Substitutions in an antibody Fv against a Kazal domain protein

A small, acidic, cysteine-rich protein poses an awkward chemical problem: an antibody must cover its limited nonpolar surface while replacing the water around any polar groups it buries. The target here was a Kazal domain protein from the FCB group of bacteria, possibly one domain of a longer chain. Structures and outcomes were all computed, and no binding was measured.

Target sequence: MYLFCFTTLLGCTSNDEKVTKGCIDPNLIDENAICTEEYFPVCGCDGIVYSNACKASSAGVISYSDGICD

Starting Fv: VH: QVQLVQSGGEVKKPGASVKVSCKASGYTFTNVLISWVRQAPGQGLEWMGWISDQLNAAKYAQKVQGRVSMTIDTHTSTANMELRSLRSDDTAVYYCAKWNLKTPDNPNVKEEVVWGQGTTVTVSS VL: DVVMTQSPLSLPVTLGQPASISCRSSQSLLDSNGNNKLSWFQQRPGQSPRRLIYKASNRASGVPDRFSGSGSGTDFTLKISRVEAEDVGVYYCMQLLSYPWTFGGGTKVEIK

Residues are numbered sequentially along each chain, without an antibody numbering scheme. Antibody residues are labelled heavy or light. Each trial was compared with the parent sequence, meaning the best design up to that point.

Trial 1. Heavy W99Y/K102P decreased predicted affinity. Both positions lay in CDR-H3, where W99 had grazed target I68 and D70, while K102 had packed against target I48 and formed a backbone-to-backbone hydrogen bond with target V49. Proline lacks an amide hydrogen and restricts the backbone, so it may have disturbed that pairing. The variant could not be placed reliably, and neither substitution was tested alone.

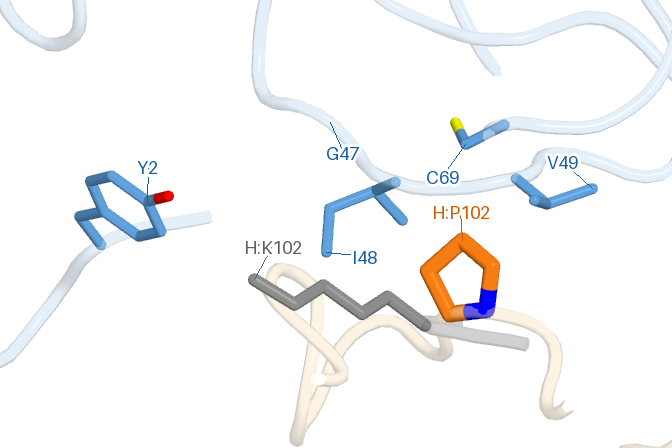
Heavy K102P, overlaid on the parent pose near target G47, I48 and V49, with the old side chain gray, the new one orange and target residues blue. Only one of the repeated predictions is pictured each time, with dashes for its possible hydrogen bonds; some don't hold up in repeat predictions, and the text doesn't count them.

Trial 2. With heavy L33F, predicted affinity decreased. This CDR-H1 leucine had rested against target I68. Phenylalanine is also hydrophobic, but its larger, rigid ring may have fitted the space poorly. No dependable pose was available to check this.

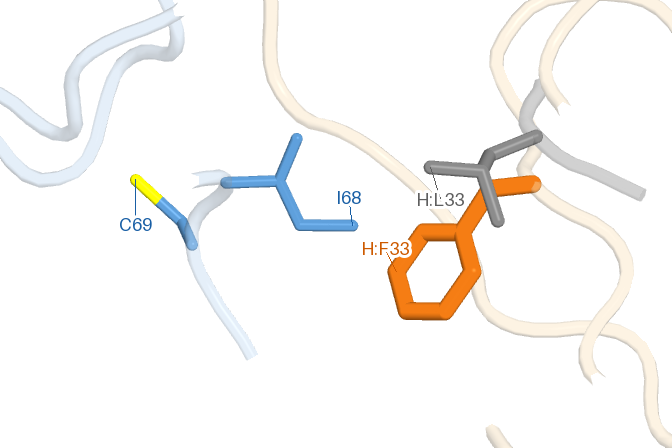
Heavy L33F beside target I68 and C69.

Trial 3. Heavy P104I and light S32Q together left predicted affinity about the same, and the parent sequence was kept. Heavy P104 in CDR-H3 had lain against target I48 and Y50. Light S32 in CDR-L1 had touched target S65 and hydrogen-bonded through its backbone to target S63. The replacements preserved nonpolar and polar character respectively, but their contacts were uncertain.

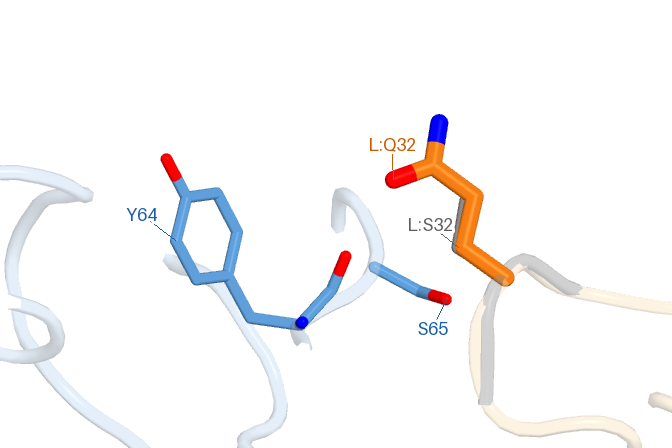
Light S32Q near target Y64 and S65.

Trial 4. Heavy L55V produced a large increase in predicted affinity and became the parent sequence. The CDR-H2 leucine had packed against target P41 and V49, yet the shorter valine made no persistent contact. Instead, heavy W50, S52 and Q54 settled against target Y39, which heavy N56 stopped packing against. Heavy K102 also lost its packing on target I48, and light N33 its hydrogen bond to the backbone of target Y64. The benefit was probably indirect, with a smaller side chain letting CDR-H2 reseat around the tyrosine.

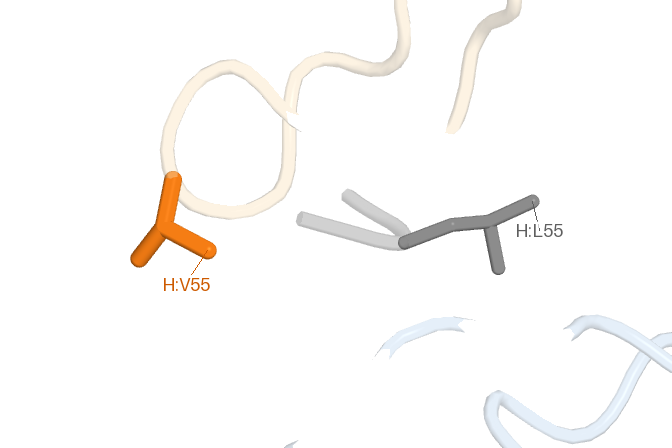
Heavy L55V, with the earlier binder overlaid on the new pose and no target residue near enough to draw.

Trial 5. Predicted affinity decreased sharply with light K37V/W101Y. In CDR-L1, K37 had donated a hydrogen bond to the backbone of target I68 and formed a salt bridge with target D70. In CDR-L3, W101 had packed against that same isoleucine. Valine can make neither polar interaction and tyrosine offers a smaller ring, so either could have contributed. The variant's pose was unresolved.

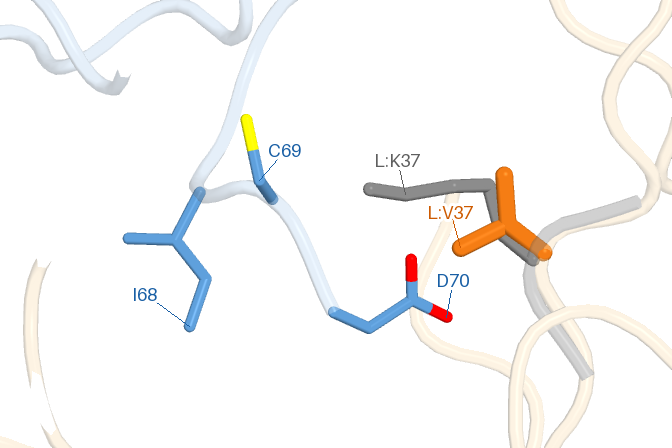
Light K37V, overlaid on the parent pose beside target I68, C69 and D70.

Trial 6. Light S39E/Y99H brought a large decrease in predicted affinity. S39 in CDR-L1 had only brushed target D70, as Y99 in CDR-L3 had brushed target G67. A glutamate close to the aspartate could have been repelled, although the lack of a reliable pose and the accompanying histidine left that an inference.

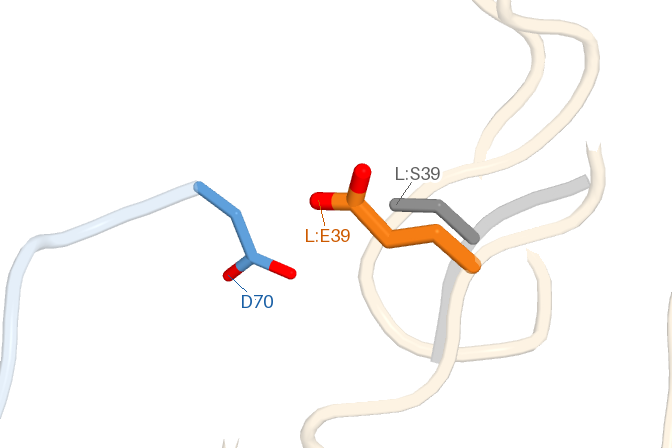
Light S39E next to target D70.

Trial 7. Combining heavy K102N with light L96K decreased predicted affinity. Heavy N102 preserved the backbone bond to target V49, while heavy L101 lost its packing there. In CDR-L3, light L96 had packed against target D70; the lysine formed a salt bridge with it and hydrogen bonds to the backbone of target I68 and C69. These additions did not yield a net gain, perhaps because burying a charge costs hydration, or because the lost packing mattered more.

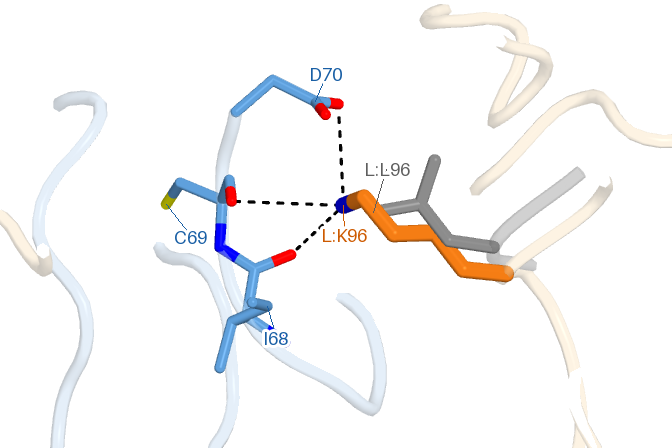
Light L96K with target I68, C69 and D70.

Trial 8. Heavy Q54H decreased predicted affinity by a wide margin. The CDR-H2 glutamine had lain against target Y39, whereas histidine packed against target V49 and hydrogen-bonded to its backbone. Elsewhere, heavy W99 gained packing on target D70, light K55 lost it, and light N33 regained its bond to target Y64. The new contacts apparently did not compensate for leaving the tyrosine.

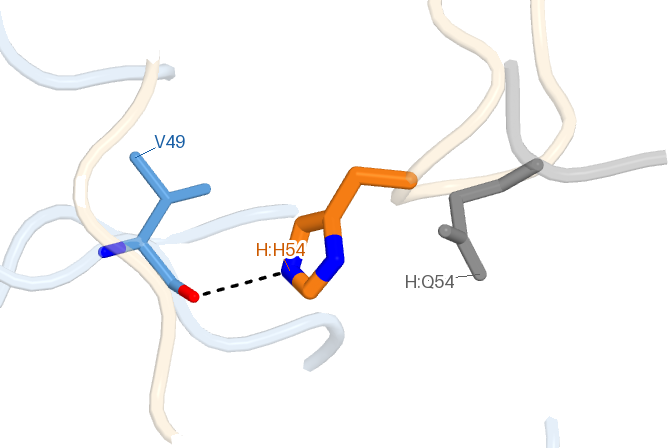
Heavy Q54H near target V49, with the earlier binder overlaid on the new pose.

Trial 9. Predicted affinity increased with heavy K102R/E111P, and both CDR-H3 substitutions entered the parent sequence. Arginine kept the backbone pairing with target V49, restored packing on target I48 and added a hydrogen bond to the backbone of target G47, a reach suited to its long side chain. E111 had skirted target G47, C69 and D70; proline only grazed D70 and removed a negative charge near it. Light L96 gained packing on target I68, while light S32 lost its bond to target S63. Either substitution, or both, could have supplied the gain.

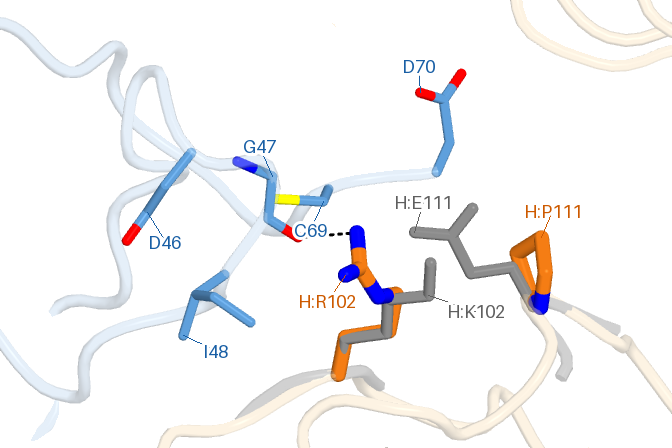
Heavy K102R/E111P with target D46, G47, I48, C69 and D70.

Trial 10. Light L38I made little difference to predicted affinity and was not retained. Both isomers at this CDR-L1 position were marginal to target D70, consistent with a minor role in recognition. Light L96 lost its packing on target I68 without an evident penalty.

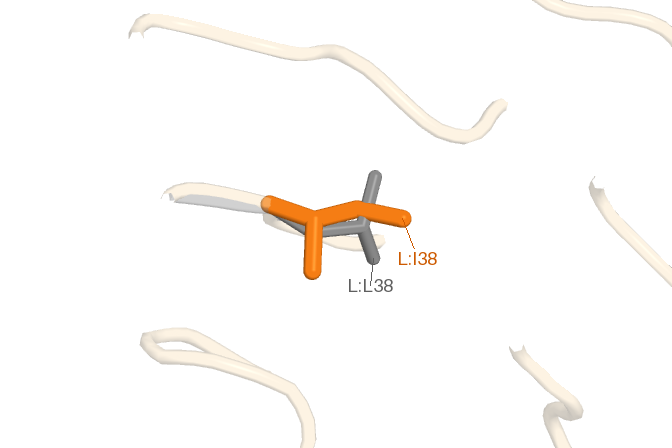
Light L38I, with no target residue within drawing distance.

Trial 11. For heavy Q54L, the decrease in predicted affinity was large. Leucine gave up the glutamine's packing on target Y39 and found no stable replacement. Light S32 also exchanged a hydrogen bond to the backbone of target Y64 for packing on target S65. As with histidine, losing the tyrosine contact was a plausible cause, and greater hydrophobicity did not make up for it.

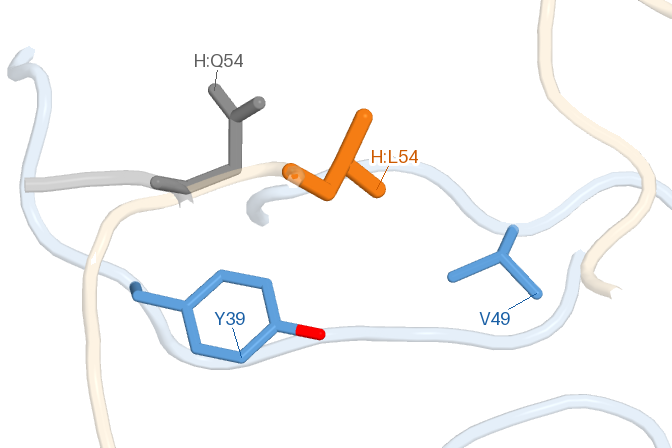
Heavy Q54L with target Y39 and V49.

Trial 12. Heavy A57S/L101N decreased predicted affinity. At position 57 in CDR-H2, serine packed against target Y39 just as alanine had. In CDR-H3, L101 had spanned target V49 and I68, but asparagine contacted only V49. A polar amide is a poor match for these aliphatic side chains, making it the likelier cause, though it was not isolated.

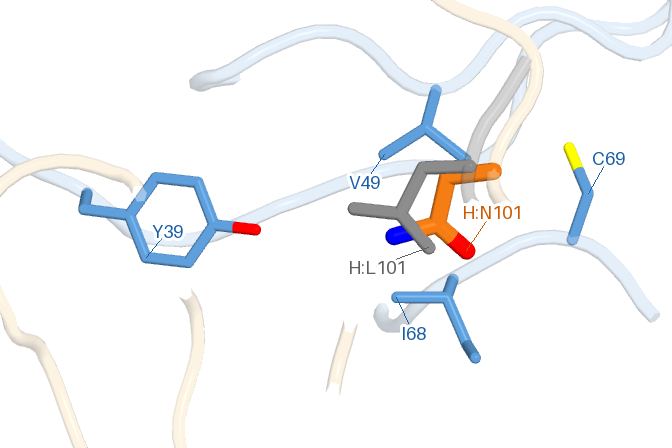
Heavy L101N among target Y39, V49, I68 and C69.

Trial 13. Under heavy S52E/L101V, predicted affinity decreased steeply. Valine held target V49 but no longer reached I68, suggesting that heavy position 101 needed length as well as hydrophobicity. Glutamate still packed against target Y39, but brought bulk and charge into CDR-H2, and heavy Q54 lost its contact with that ring. Light L96 also left target I68, and light S32 shifted from target Y64 to S63 and S65. The loss could not be assigned to one substitution.

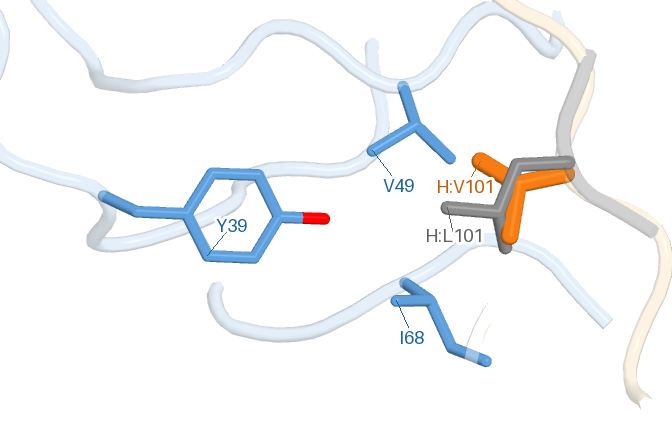
Heavy L101V with target Y39, V49 and I68.

Trial 14. Heavy Q54P with light N36H left predicted affinity essentially unchanged, so the parent sequence stayed. Proline kept the packing on target Y39, while light position 36 in CDR-L1 remained peripheral to target D70. Light S32 again moved from target Y64 to S63 and S65. Taken with the histidine and leucine results, this suggested that contact with the tyrosine mattered more at heavy position 54 than the glutamine amide did.

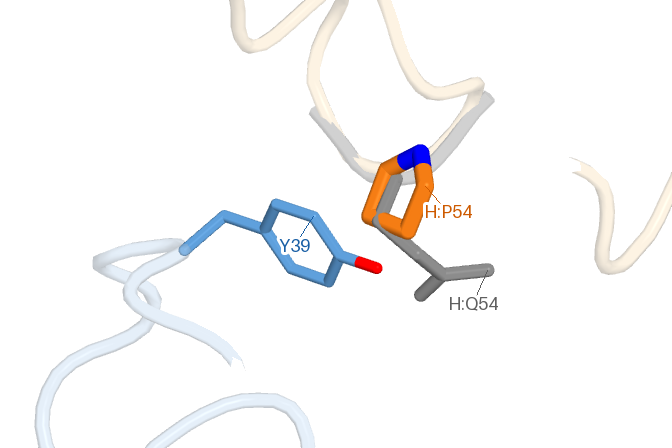
Heavy Q54P beside target Y39.

Trial 15. Heavy D105E and light L96I increased predicted affinity and were carried into the parent sequence. Neither acid at heavy position 105 in CDR-H3 made a lasting target contact, and light I96 packed against target I68 and D70 as leucine had. The contacts did not explain the gain; a subtle change in fit or loop conformation was possible.

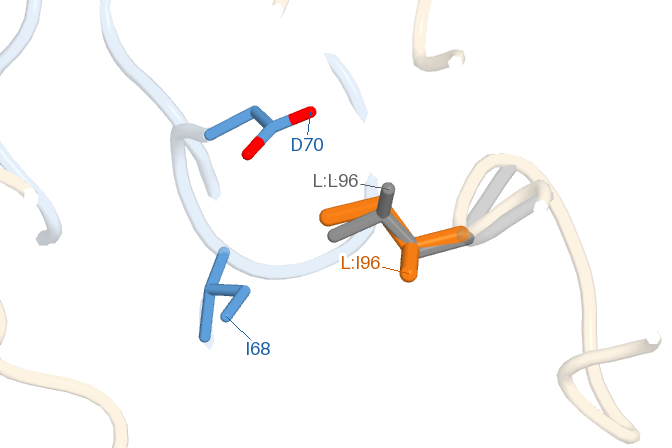
Light L96I with target I68 and D70.

Trial 16. Light K37E decreased predicted affinity greatly. By this stage the lysine no longer formed a salt bridge, but still hydrogen-bonded to the backbone of target I68. Glutamate cannot donate that bond and would bring negative charge near target D66 and D70. Although no trustworthy pose emerged, this single substitution supported a need for the lysine, consistent with the earlier valine variant.

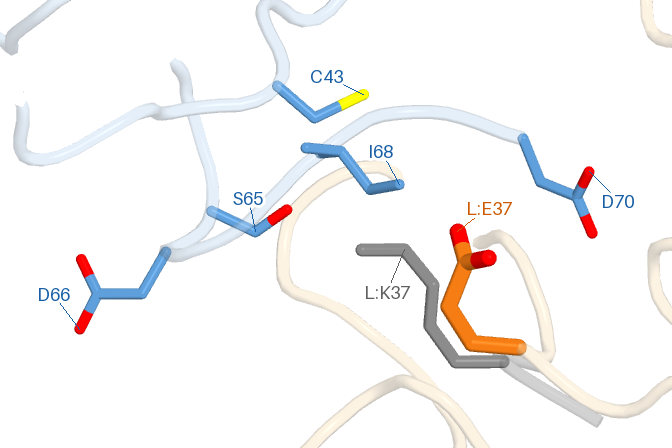
Light K37E near target C43, S65, D66, I68 and D70.

Trial 17. With heavy S52A/T103N, predicted affinity decreased. Alanine maintained the serine's packing on target Y39, and position 103 in CDR-H3 stayed at the edge of target I48 and V49. The contacts offered no explanation, though losing the serine hydroxyl or the threonine branch might have altered a loop's shape.

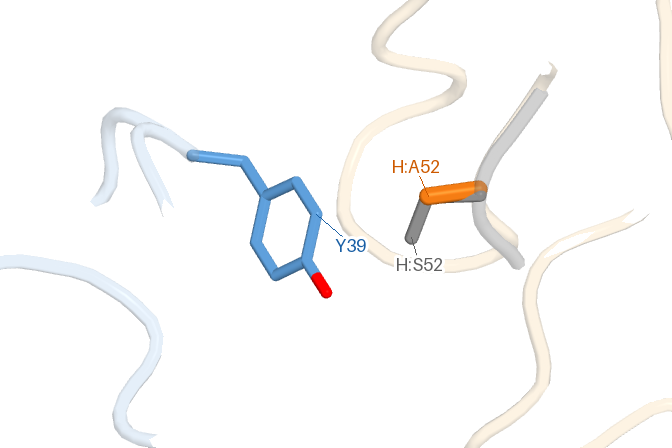
Heavy S52A beside target Y39.

The best design was the one from trial 15, carrying heavy L55V/K102R/D105E/E111P and light L96I. Its predicted affinity was far higher than that of the starting Fv, and its interface was modelled with confidence.

Final Fv: VH: QVQLVQSGGEVKKPGASVKVSCKASGYTFTNVLISWVRQAPGQGLEWMGWISDQVNAAKYAQKVQGRVSMTIDTHTSTANMELRSLRSDDTAVYYCAKWNLRTPENPNVKPEVVWGQGTTVTVSS VL: DVVMTQSPLSLPVTLGQPASISCRSSQSLLDSNGNNKLSWFQQRPGQSPRRLIYKASNRASGVPDRFSGSGSGTDFTLKISRVEAEDVGVYYCMQILSYPWTFGGGTKVEIK

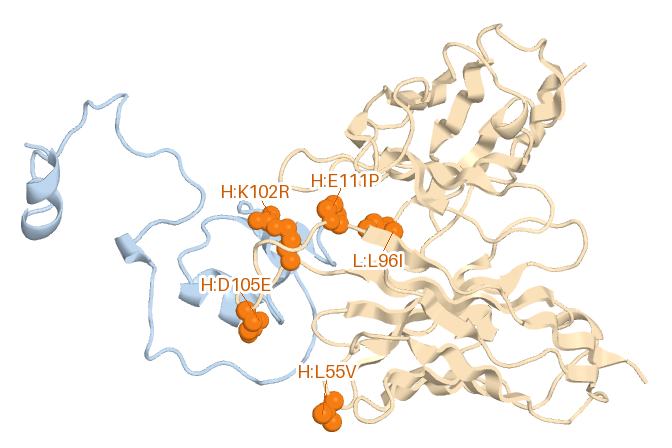
The final complex, with the target pale blue, the binder pale orange and side chains that differ from the start shown as orange spheres.

For this target, the predictions favored close packing around target Y39 and I68. The tyrosine was met by heavy L33, W50, S52, Q54 and A57, with the shorter valine preferred to leucine at heavy 55. Heavy 54 appeared to need a side chain that stayed against the ring, as glutamine and proline did. Target I68 was surrounded by the nonpolar heavy L33, W99 and L101 and light I96 and W101. Leucine suited heavy 33, and at heavy 101 it was long enough to reach target V49 as well.

Along the target strand from G47 to Y50, the favored design paired backbones through heavy R102, whose side chain added packing and hydrogen bonding, with heavy P104 alongside. Light D31, S32 and N33 supplied polar contacts to target S65 and the backbone of C43, G44 and Y64. Light K37 provided a donor for the target I68 backbone, while target D70 received a hydrogen bond from light S39 and a salt bridge from framework light R51.

The predictions most clearly disfavored an acid at light 37, phenylalanine at heavy 33, and histidine or leucine at heavy 54. Paired substitutions argued more tentatively against glutamate at light 39 or heavy 52, proline at heavy 102, lysine at light 96, and short or polar side chains at heavy 101. Added hydrogen bonds did not reliably increase predicted affinity when existing packing was lost.